# Side-chain substitutions at the interface of an AraC/XylS-type domain and a helical minibinder

## The starting design and how it sat

The target was an HTH araC/xylS-type domain-containing protein from Alphaproteobacteria; proteins of this family are typically transcription regulators that bind DNA through helix-turn-helix motifs. The binder was an 88-residue minibinder with four helices. Whether a change is described as helpful, harmful or without effect, that verdict, like every structure discussed, was computed and not measured.

Target sequence: MLDIAVAQIRAQLQAGDVSIEDAARSMDTSVRTLQRELQQAGADFRSLTSAVRIERATELLMGTNVSVTSISEELGYSSPAGFSRAFRKATGLGPREFRSTDPGNDRRGVKWQDAFVAPMG

Starting design: MSEEEIARFIVEKMKELLRSLPVGFESLRKLLRKAIRRFERGGGNLHSAIALLFFELAIAENSKNKEIREQAKKYKEELIEKLKEISQ

Co-folded model of the target and the binder:
């Protein structure tokens, strides 16, 4: 249940509008049933949506040069300041400060697979 | 410290969280197992792994279990400190 709901929220975030009604419809269930099943899994739709937004924000901040303003708009925050506050609350760092911690900001690229016992030659 | 060290750190934190979960966290447990398996098989990349760990920690930090919430906060701080050390 939780993994399916997360997948729906991720997909809807790309489309720019996240709602429990649309998620329930896509999952062939009712809003009431979805809320109940999420609660039984120890979650709720709002907090799950916030977590997905922070996940996406992290990807954009570290993996791209997209401005904080553009990230805020893409993720559906009402303002860059509102995004920055939410991001700091979730991670402990503001977006600009977080971006400066990017360990792999170049294309030379240590391959991810090199970390996990795979001779690459 | 190399990107390989960060990658191992991230997966080890996922494993530590997974091992600490009590009964009642089956949904988060499944998310963690899927992520660990994917990354150990060479799937994904460093940025997506960092983002996914923050996501998993956010779920844990919002749980009803106080010990798990506090553990998630600690792991989040450790991740941030690790990232800062490397960006020096």
């Amino acid at each position: 249940m939780l993994d399916i709901a997360v997948a729906q929220i991720r997909a809807q975030l790309q489309a720019g509008d996240v709602s429990i009604e649309d998620a329930a419809r896509s999952m062939d269930t009712s809003v009431r049933t979805l809320q109940r099943e999420l609660q039984q899994a120890g979650a709720d739709f709002r907090s799950l949506t916030s977590a997905v937004r922070i996940e996406r924000a992290t990807e954009l901040l570290m993996g791209t040069n997209v401005s904080v303003t553009s990230i805020s708009e893409e993720l559906g925050y009402s303002s860059p300041a509102g995004f920055s506050r939410a991001f700091r609350k979730a991670t402990g760092l503001g977006p600009r400060e977080f971006r400066s911690t990017d360990p792999g900001n170049d294309r030379r690229g240590v391959k991810w697979q090199d970390a996990f016992v795979a001779p690459m030659g | 410290m190399s990107e390989e060290e960060i990658a191992r750190f991230i997966v080890e934190k996922m494993k530590e969280l997974l091992r600490s979960l009590p009964v009642g966290f089956e949904s988060l447990r499944k998310l963690l197992r899927k992520a660990i398996r994917r990354f150990e098989r060479g799937g994904g990349n460093l940025h997506s792994a960092i983002a996914l760990l923050f996501f998993e920690l956010a779920i844990a930090e919002n749980s009803k279990n106080k010990e798990i919430r506090e553990q998630a906060k600690k792991y989040k701080e450790e991740l941030i400190e690790k990232l800062k050390e490397i960006s020096q």

In the modelled complex, helix 3 of the binder ran through the middle of the interface. Its Phe55 lay against target Val6, Ala51, Val52 and Glu55, its Phe54 met target Thr91 and Phe98, and its Leu46 met target Pro103 and Trp112. Helix 1 approached target Val110, Trp112 and Phe116, while helix 2 reached target Leu2 and Asp3 at one end and Trp112 at the other. Helix 4 lined target Ala90, Thr91, Leu93, Phe98 and Pro103. The surface was therefore mostly hydrophobic, with acidic target residues (Glu55, Glu59, Glu97 and Asp102) at its edges.

## Helix 3 beside Asp102 and Glu59

The first variant combined A35E, H47R and I80R. Ala35, on helix 2, had no lasting target contact. His47, on helix 3, touched target Met62 and Gly63 and hydrogen-bonded to Asp102, and Ile80, on helix 4, lay against target Leu93 and Phe98. The variant ranked far worse than the starting design, which remained the reference. No reliable pose was obtained, so the new contacts are unknown; a likely factor was the charge that I80R placed against two hydrophobic target residues.

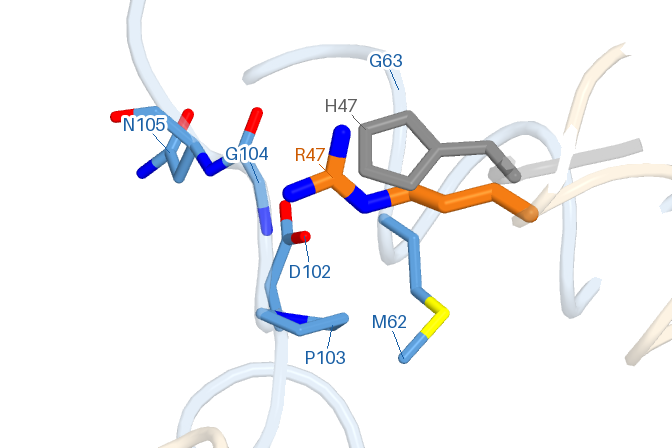
Close-up of H47R laid onto the earlier design's pose, with the old side chain gray, the new one orange and target residues, including Met62, Gly63 and Asp102, blue. Throughout, dashed lines are the polar contacts of just the one model drawn; the text counts only contacts that most of the models share.

The next variant kept A35E and added S48R and I86F. Ser48, on helix 3, only grazed target Glu59, and Ile86, on helix 4, rested against target Pro103. This combination was also predicted to be strongly deleterious, and the reference stood. The model could not place the variant dependably, and the earlier contacts offer no clear explanation.

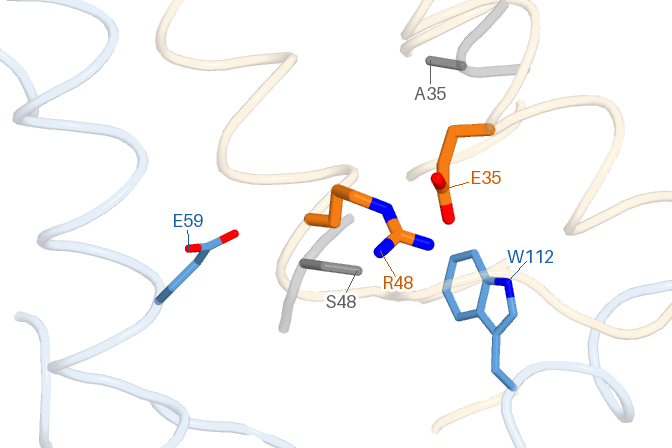
Close-up of S48R and A35E laid onto the earlier design's pose, with target Glu59 and Trp112 drawn.

S48R and I86F were then tried again, this time with E3K in place of A35E. Glu3, on helix 1, had rested against target Val110. The variant ranked better than the starting design and became the new reference. Lys3 now met target Gly104 and hydrogen-bonded to the backbone of Asn105. Arg48 formed salt bridges with target Glu55 and Glu59, although it also sat near the like charge of target Arg10, and Phe86 kept the contact with Pro103. Two contacts were lost: the backbone hydrogen bond from binder Gly43 to Trp112, and that of Leu83 with Met62. The new pairing of opposite charges at Arg48 probably helped, but the three substitutions were not separated.

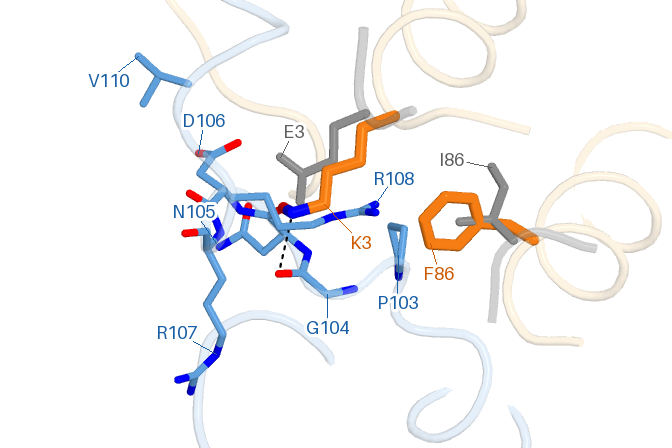
Close-up of E3K and I86F, with target residues including Pro103, Gly104, Asn105 and Asp106 drawn.

## The Leu2 corner and the Leu93 surface

The following variant carried P22K, L31F and H47R. Pro22, in a loop, made no lasting contact, whereas Leu31, on helix 2, lay against target Leu2 and Asp3. In the reference, His47 touched target Met62, Asp102 and Asn105, with hydrogen bonds to Asp102 and to the backbone of Met62. The variant ranked far worse and was not carried forward. Its pose was too uncertain to read, and the loss could not be assigned to any one substitution.

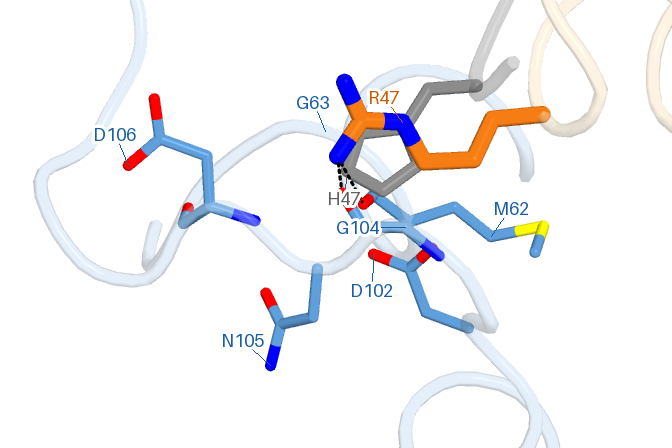
Close-up of H47R, with target residues including Met62, Asp102 and Asn105 drawn.

L31F returned alongside S27Q and I80R. Ser27, on helix 2, also contacted target Leu2, and Ile80 now touched target Thr91 as well as Leu93 and Phe98. Again the variant was predicted to be far worse than the reference, which was retained. No trustworthy interface emerged. Arginine in place of Ile80 would have set a charge among largely hydrophobic neighbours, which may have contributed.

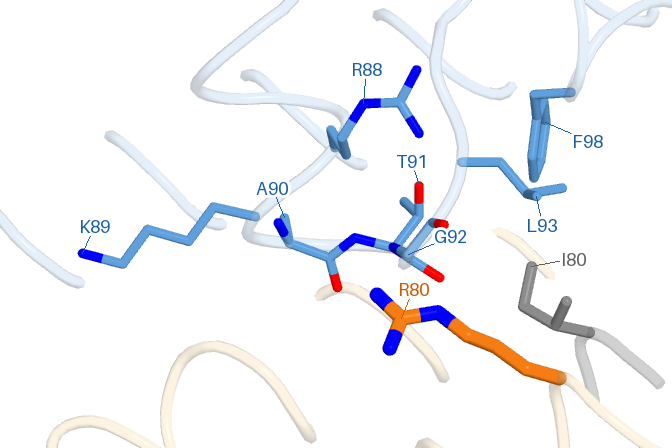
Close-up of I80R laid onto the earlier design's pose, with target residues including Thr91, Leu93 and Phe98 drawn.

## The Phe55 contact

One variant joined R41M, F55H and S63K. Arg41, on helix 2, had no lasting contact, and Ser63, in a loop, came only marginally near target Gly42. Phe55, by contrast, met target Val6, Ala51, Val52 and Glu55. The outcome was strongly deleterious by prediction, leaving the reference in place. The model did not settle on a pose. Histidine is smaller and more polar than phenylalanine, so it was probably a poorer match for this mainly hydrophobic patch.

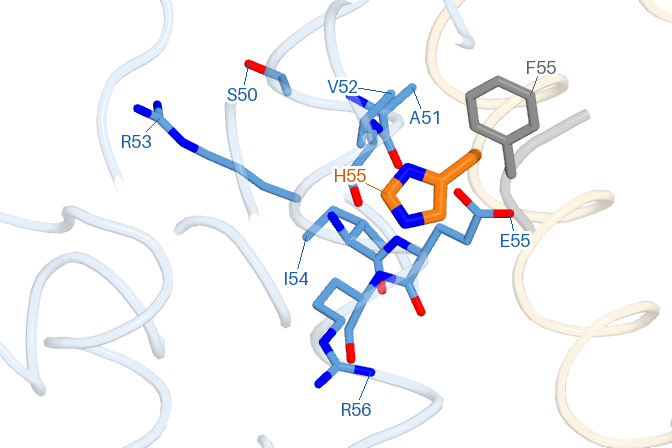
Close-up of F55H laid onto the earlier design's pose, with target residues including Ala51, Val52 and Glu55 drawn.

The same position was changed by F55S, together with S27I and A58L. Ser27 touched target Leu2, and Ala58, on helix 3, touched target Ala51. This variant, too, ranked far worse than the reference and was set aside, but here the contacts could be read. Ile27 reached target Leu2 and Ala41, and Leu58 reached target Ala51, Ile54 and Ala90. Binder His47 gained Gly63, and Leu83 gained Phe98. Ser55, however, kept only target Glu55, to which it hydrogen-bonded. The added contacts evidently did not compensate, perhaps because a small polar side chain had replaced the large aromatic one.

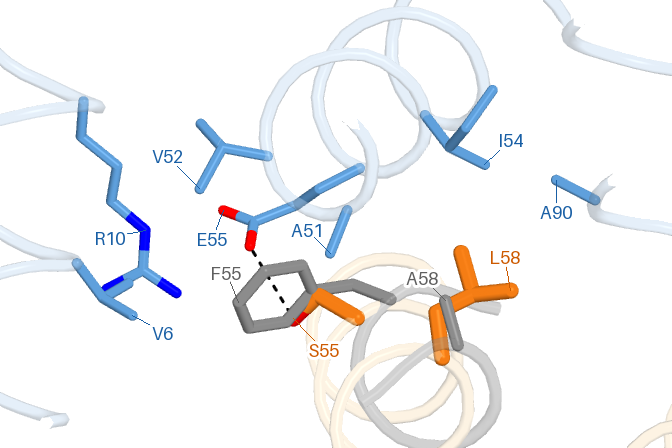
Close-up of F55S and A58L, with target residues including Val6, Ala51, Val52, Ile54 and Glu55 drawn.

## Around Trp112 and the Glu55–Glu59 pair

G44D, L46V and R48Y came next. The backbone of Gly44, in a loop, hydrogen-bonded to target Trp112; Leu46 lay against target Pro103 and Trp112; and Arg48 held its salt bridges with target Glu55 and Glu59. The variant ranked far worse, and the reference was unchanged. No dependable pose was available. One plausible cause was the loss of positive charge at position 48, since tyrosine cannot form those salt bridges.

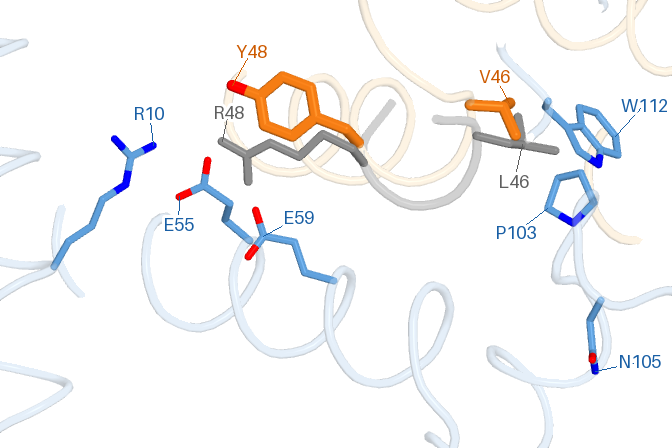
Close-up of L46V and R48Y, with target residues including Glu55, Glu59, Pro103 and Trp112 drawn.

A further variant paired H47R and I80R with S87K. Ser87, near the end of helix 4, rested against target Thr101, while His47 and Ile80 had the contacts already described for the reference. Predicted to be far worse, it was not adopted. The binding arrangement remained unresolved, but the charge introduced by I80R beside target Leu93 and Phe98 was again a reasonable suspect.

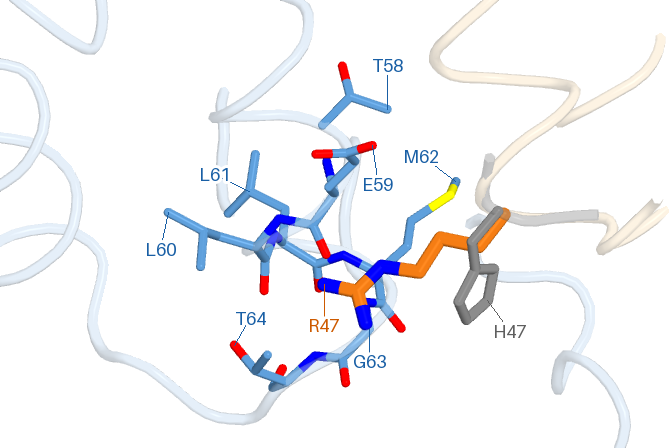
Close-up of H47R laid onto the earlier design's pose, with target residues including Glu59, Met62 and Gly63 drawn.

In the variant with A51R, L52Q and F86L, Ala51 had sat on helix 3 against target Glu55, Thr58 and Glu59. Its neighbour Leu52 had only a marginal approach to target Arg10 and Glu55, and Phe86 met target Pro103. The set was predicted to be strongly deleterious, so the reference persisted. The model returned no convincing pose. Although arginine suits acidic neighbours in charge, it is far larger than alanine and may not have fitted here.

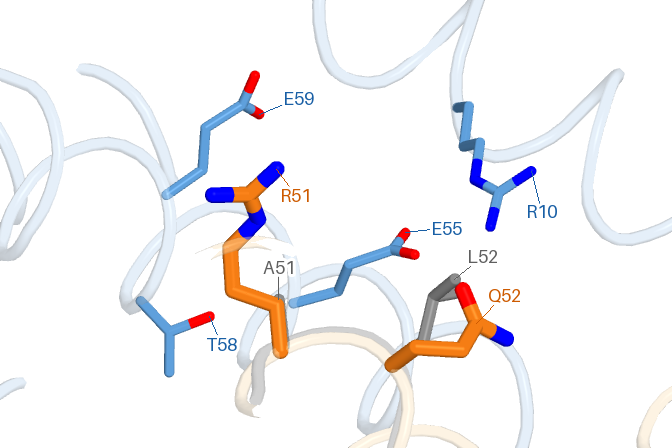
Close-up of A51R and L52Q, with target Arg10, Glu55, Thr58 and Glu59 drawn.

F39E, H47R and K84L were then combined. Phe39, on helix 2, lay against target Trp112, and Lys84, on helix 4, lay against target Leu93; His47 had its usual contacts around Met62 and Asp102. The variant ranked far worse than the reference and was dropped. Its interface could not be predicted with any certainty. Exchanging an aromatic side chain for a charged one beside Trp112 was probably unfavourable.

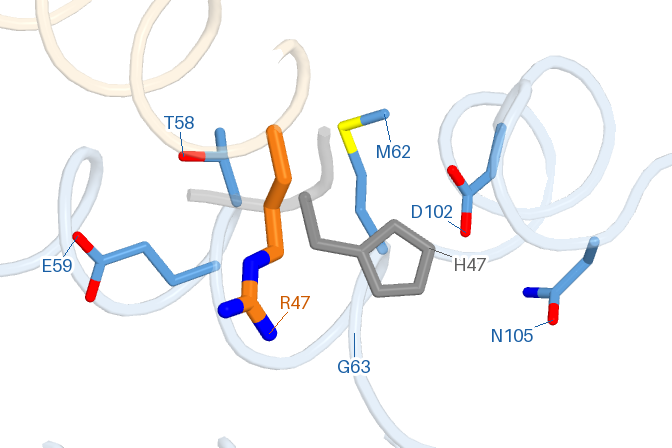
Close-up of H47R, with target residues including Met62, Gly63, Asp102 and Asn105 drawn.

A milder change at position 39, F39L, was joined by A7V and L52F. Ala7, on helix 1, shared the contact with target Trp112, and Leu52 remained at the margin near target Arg10 and Glu55. Even so, the variant was predicted to be far worse, and the reference was kept. The binder shifted on the target. Val7 and Leu39 made no lasting contact, and Phe52 only skimmed Glu55. Val11 lost Phe116, the backbone of Gly44 lost its hydrogen bond to Trp112, and Arg48 moved away from Arg10, while His47 gained Gly63. The weakened hold on Trp112 is the likeliest reason.

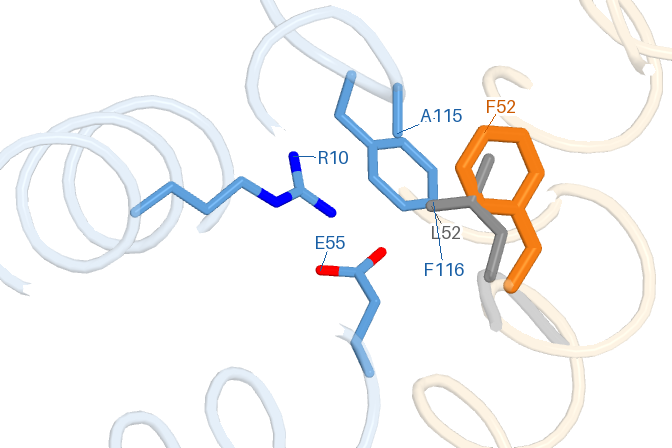
Close-up of L52F, with target Arg10, Glu55, Ala115 and Phe116 drawn.

## Asp102, the Ala51 surface and Leu2

The next variant brought A35E and H47R together with A58V. Ala35 still had no lasting contact, His47 hydrogen-bonded to target Asp102 and to the backbone of Met62, and Ala58 touched target Ala51. It ranked better than the reference and replaced it. Arg47 kept the hydrogen bond to the Met62 backbone, formed a salt bridge with Asp102, and touched Met62, Gly63 and Gly104. Val58 spread over target Ser50, Ala51 and Ile54, while Glu35 stayed clear of the target. Ile59 gained Ala51, Leu83 gained Thr101, and Lys76 gained a hydrogen bond to the backbone of Lys89; Leu31 lost Leu2, and Ile80 lost Phe98. A full positive charge facing Asp102 probably contributed, though A58V was not tested apart from it.

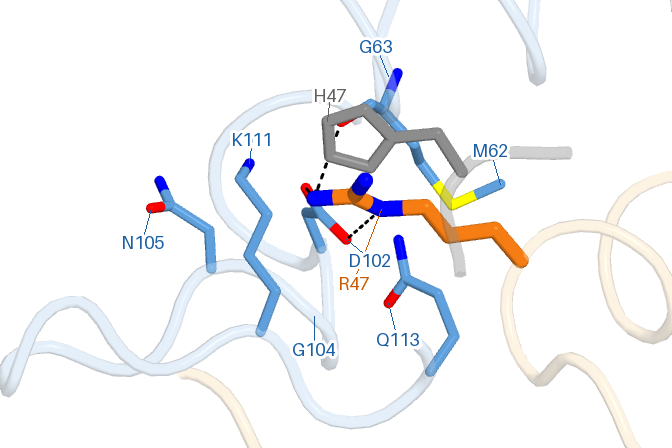
Close-up of H47R, with target residues including Met62, Gly63, Asp102 and Gly104 drawn.

Against this new reference, S27Q, L28I and S87A were tested. On helix 2, Ser27 grazed target Leu2 and Leu28 lay against it; Ser87 touched target Thr101. The variant was predicted to be strongly deleterious and was not carried forward. Gln27 turned to target Asp3, Ile28 had no lasting contact, and Ala87 kept Thr101. Losing the hydrophobic contact with Leu2 may have mattered, but these local changes do not fully explain so large a drop.

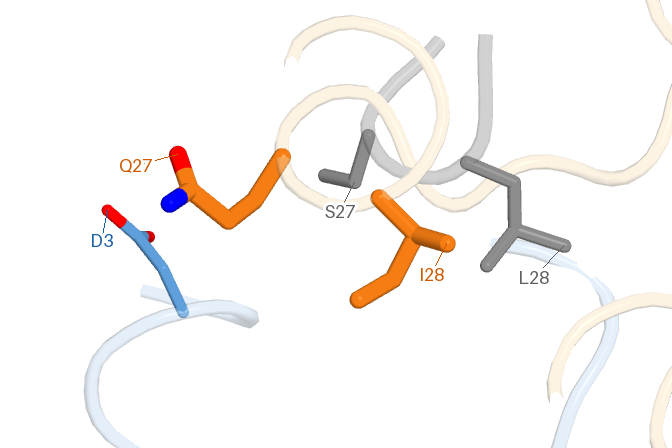
Close-up of S27Q and L28I, with the old binder laid onto the new pose and target Asp3 drawn.

## Leu48, Ala51 and Pro103

F25G, F55M and I59E formed the following variant. Phe25, in a loop, met target Gly42; Phe55 retained its contacts with Val6, Ala51, Val52 and Glu55; and Ile59, on helix 3, lay against target Leu48 and Ala51. The result ranked far worse, and the reference held. No pose could be trusted. The negative charge of I59E was a poor match for hydrophobic Leu48 and Ala51, which may partly account for the loss.

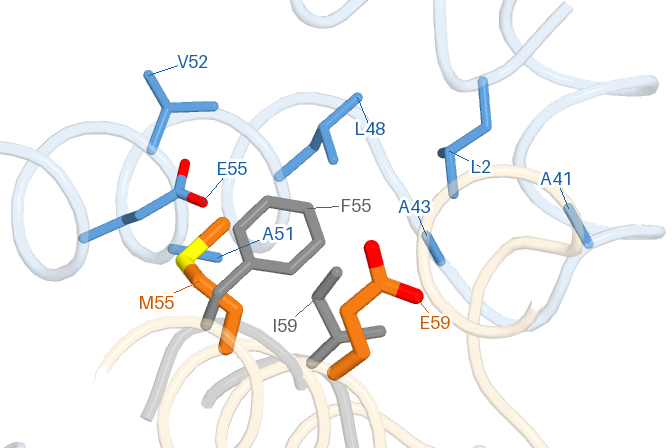
Close-up of F55M and I59E laid onto the earlier design's pose, with target residues including Leu48, Ala51, Val52 and Glu55 drawn.

Position 59 was changed again by I59A, with K64R and F86I. Lys64, in a loop, only brushed target Gln39, and Phe86 met target Pro103; F86I restored the side chain of the starting design. This variant was also predicted to be far worse than the reference, which stayed in place. The predicted complex was too uncertain to interpret. Alanine offers much less hydrophobic surface than isoleucine, a possible reason for the decline.

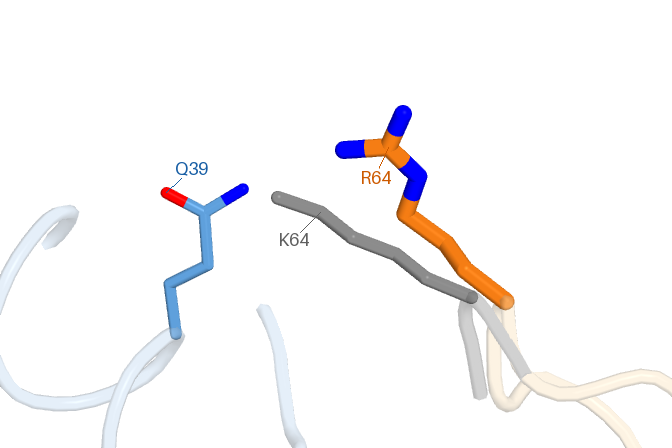
Close-up of K64R laid onto the earlier design's pose, with target Gln39 drawn.

L28E, V58Q and L83F were examined next. Leu28 touched target Leu2, Val58 covered target Ser50, Ala51 and Ile54, and Leu83, on helix 4, met target Thr101. The variant ranked far worse and left the reference unchanged. Its contacts could not be established. Two hydrophobic side chains had become charged or polar, which probably suited Leu2 and the Ala51 surface less well.

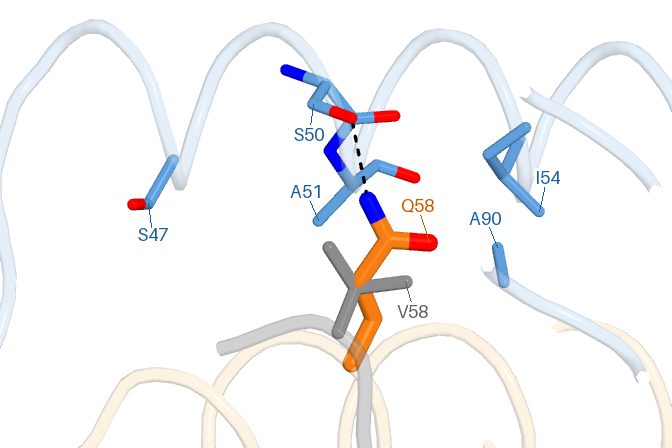
Close-up of V58Q, with target residues including Ser50, Ala51 and Ile54 drawn.

A variant with R47N, N62S and I80R altered both ends of the interface. Arg47 held its salt bridge with target Asp102 and its contacts near Met62, Asn62 on helix 3 touched target Ser47, and Ile80 lay against target Thr91 and Leu93. It was predicted to be strongly deleterious, and the reference was retained. No secure pose was found. Asparagine has no charge with which to keep the salt bridge, a likely handicap, although I80R was present as well.

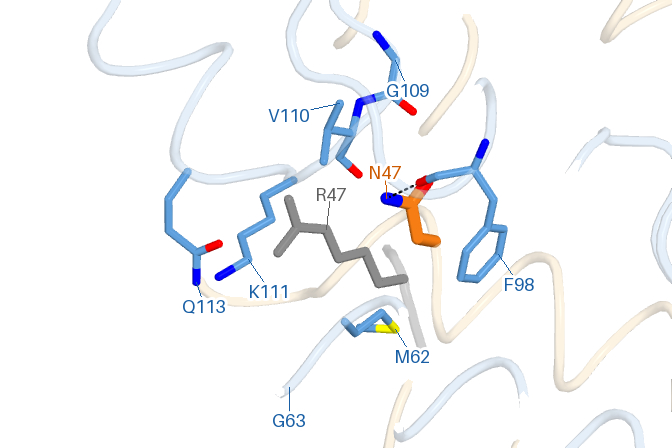
Close-up of R47N, with target residues including Met62, Gly63 and Phe98 drawn.

F55M and K64R then reappeared with F86S. Phe55, Lys64 and Phe86 began with the contacts already described. The variant ranked worse than the reference, a plain rather than a large decline, and was not adopted. Met55 touched the same four target residues as Phe55, and Arg64 reached target Gly42. Ser86 lost Pro103 and only skirted Thr101. Ile80 gained Phe98, but Val58 lost Ser50 and Ile54. The small, polar serine was probably a weaker partner for Pro103.

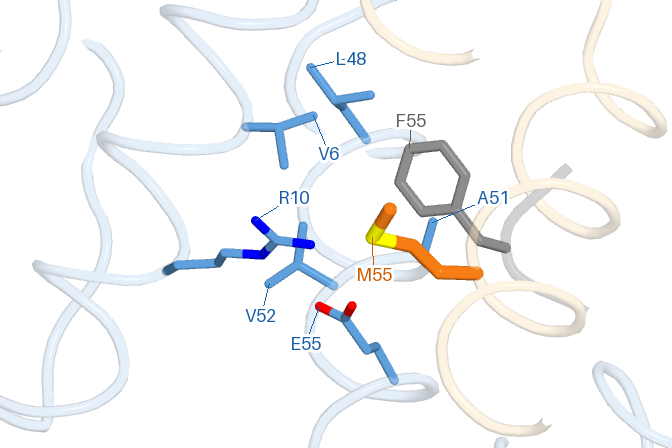
Close-up of F55M, with target residues including Val6, Ala51, Val52 and Glu55 drawn.

## The best design

The best design was the reference carrying E3K, A35E, H47R, S48R, A58V and I86F. It ranked far better than the starting design, and its interface was predicted with confidence. In the final model, Lys3 formed a salt bridge with target Asp106.

Final design: MSKEEIARFIVEKMKELLRSLPVGFESLRKLLRKEIRRFERGGGNLRRAIALLFFELVIAENSKNKEIREQAKKYKEELIEKLKEFSQ

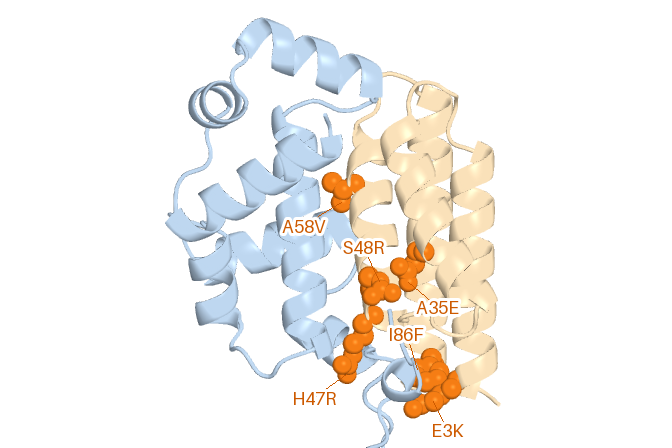
The whole final complex, with the target pale blue, the binder pale orange and the side chains that differ from the start shown as orange spheres.

## What this target wants from a binder

The predictions favor a hydrophobic centre framed by positive charge. Position 55 should hold phenylalanine against target Val6, Ala51 and Val52: histidine, serine and methionine all appeared in variants that ranked worse, though never alone. Nearby, position 58 suits a modest hydrophobic side chain such as valine, and position 59 appears to need isoleucine against Leu48 and Ala51. Position 39 should stay aromatic beside Trp112, supported by Leu46 and a small Ala7. Leu28 seems worth keeping against Leu2, and phenylalanine at position 86 is a sound choice against Pro103.

At the edges, lysine at position 3 and arginine at positions 47 and 48 suit the acidic or polar surroundings of Asp106, Asp102 and the Glu55–Glu59 pair. Arg47 nevertheless needs compatible companions, since H47R also occurred in several variants that ranked far worse.

The clearest thing to avoid is arginine at position 80, where Ile80 faces Leu93: every variant containing it ranked far worse. Charge at positions 28, 39 or 59, and bulk at position 51, also look unwise, but each was tried only once. Because substitutions always came in threes, all these preferences remain inferences, best tested one position at a time.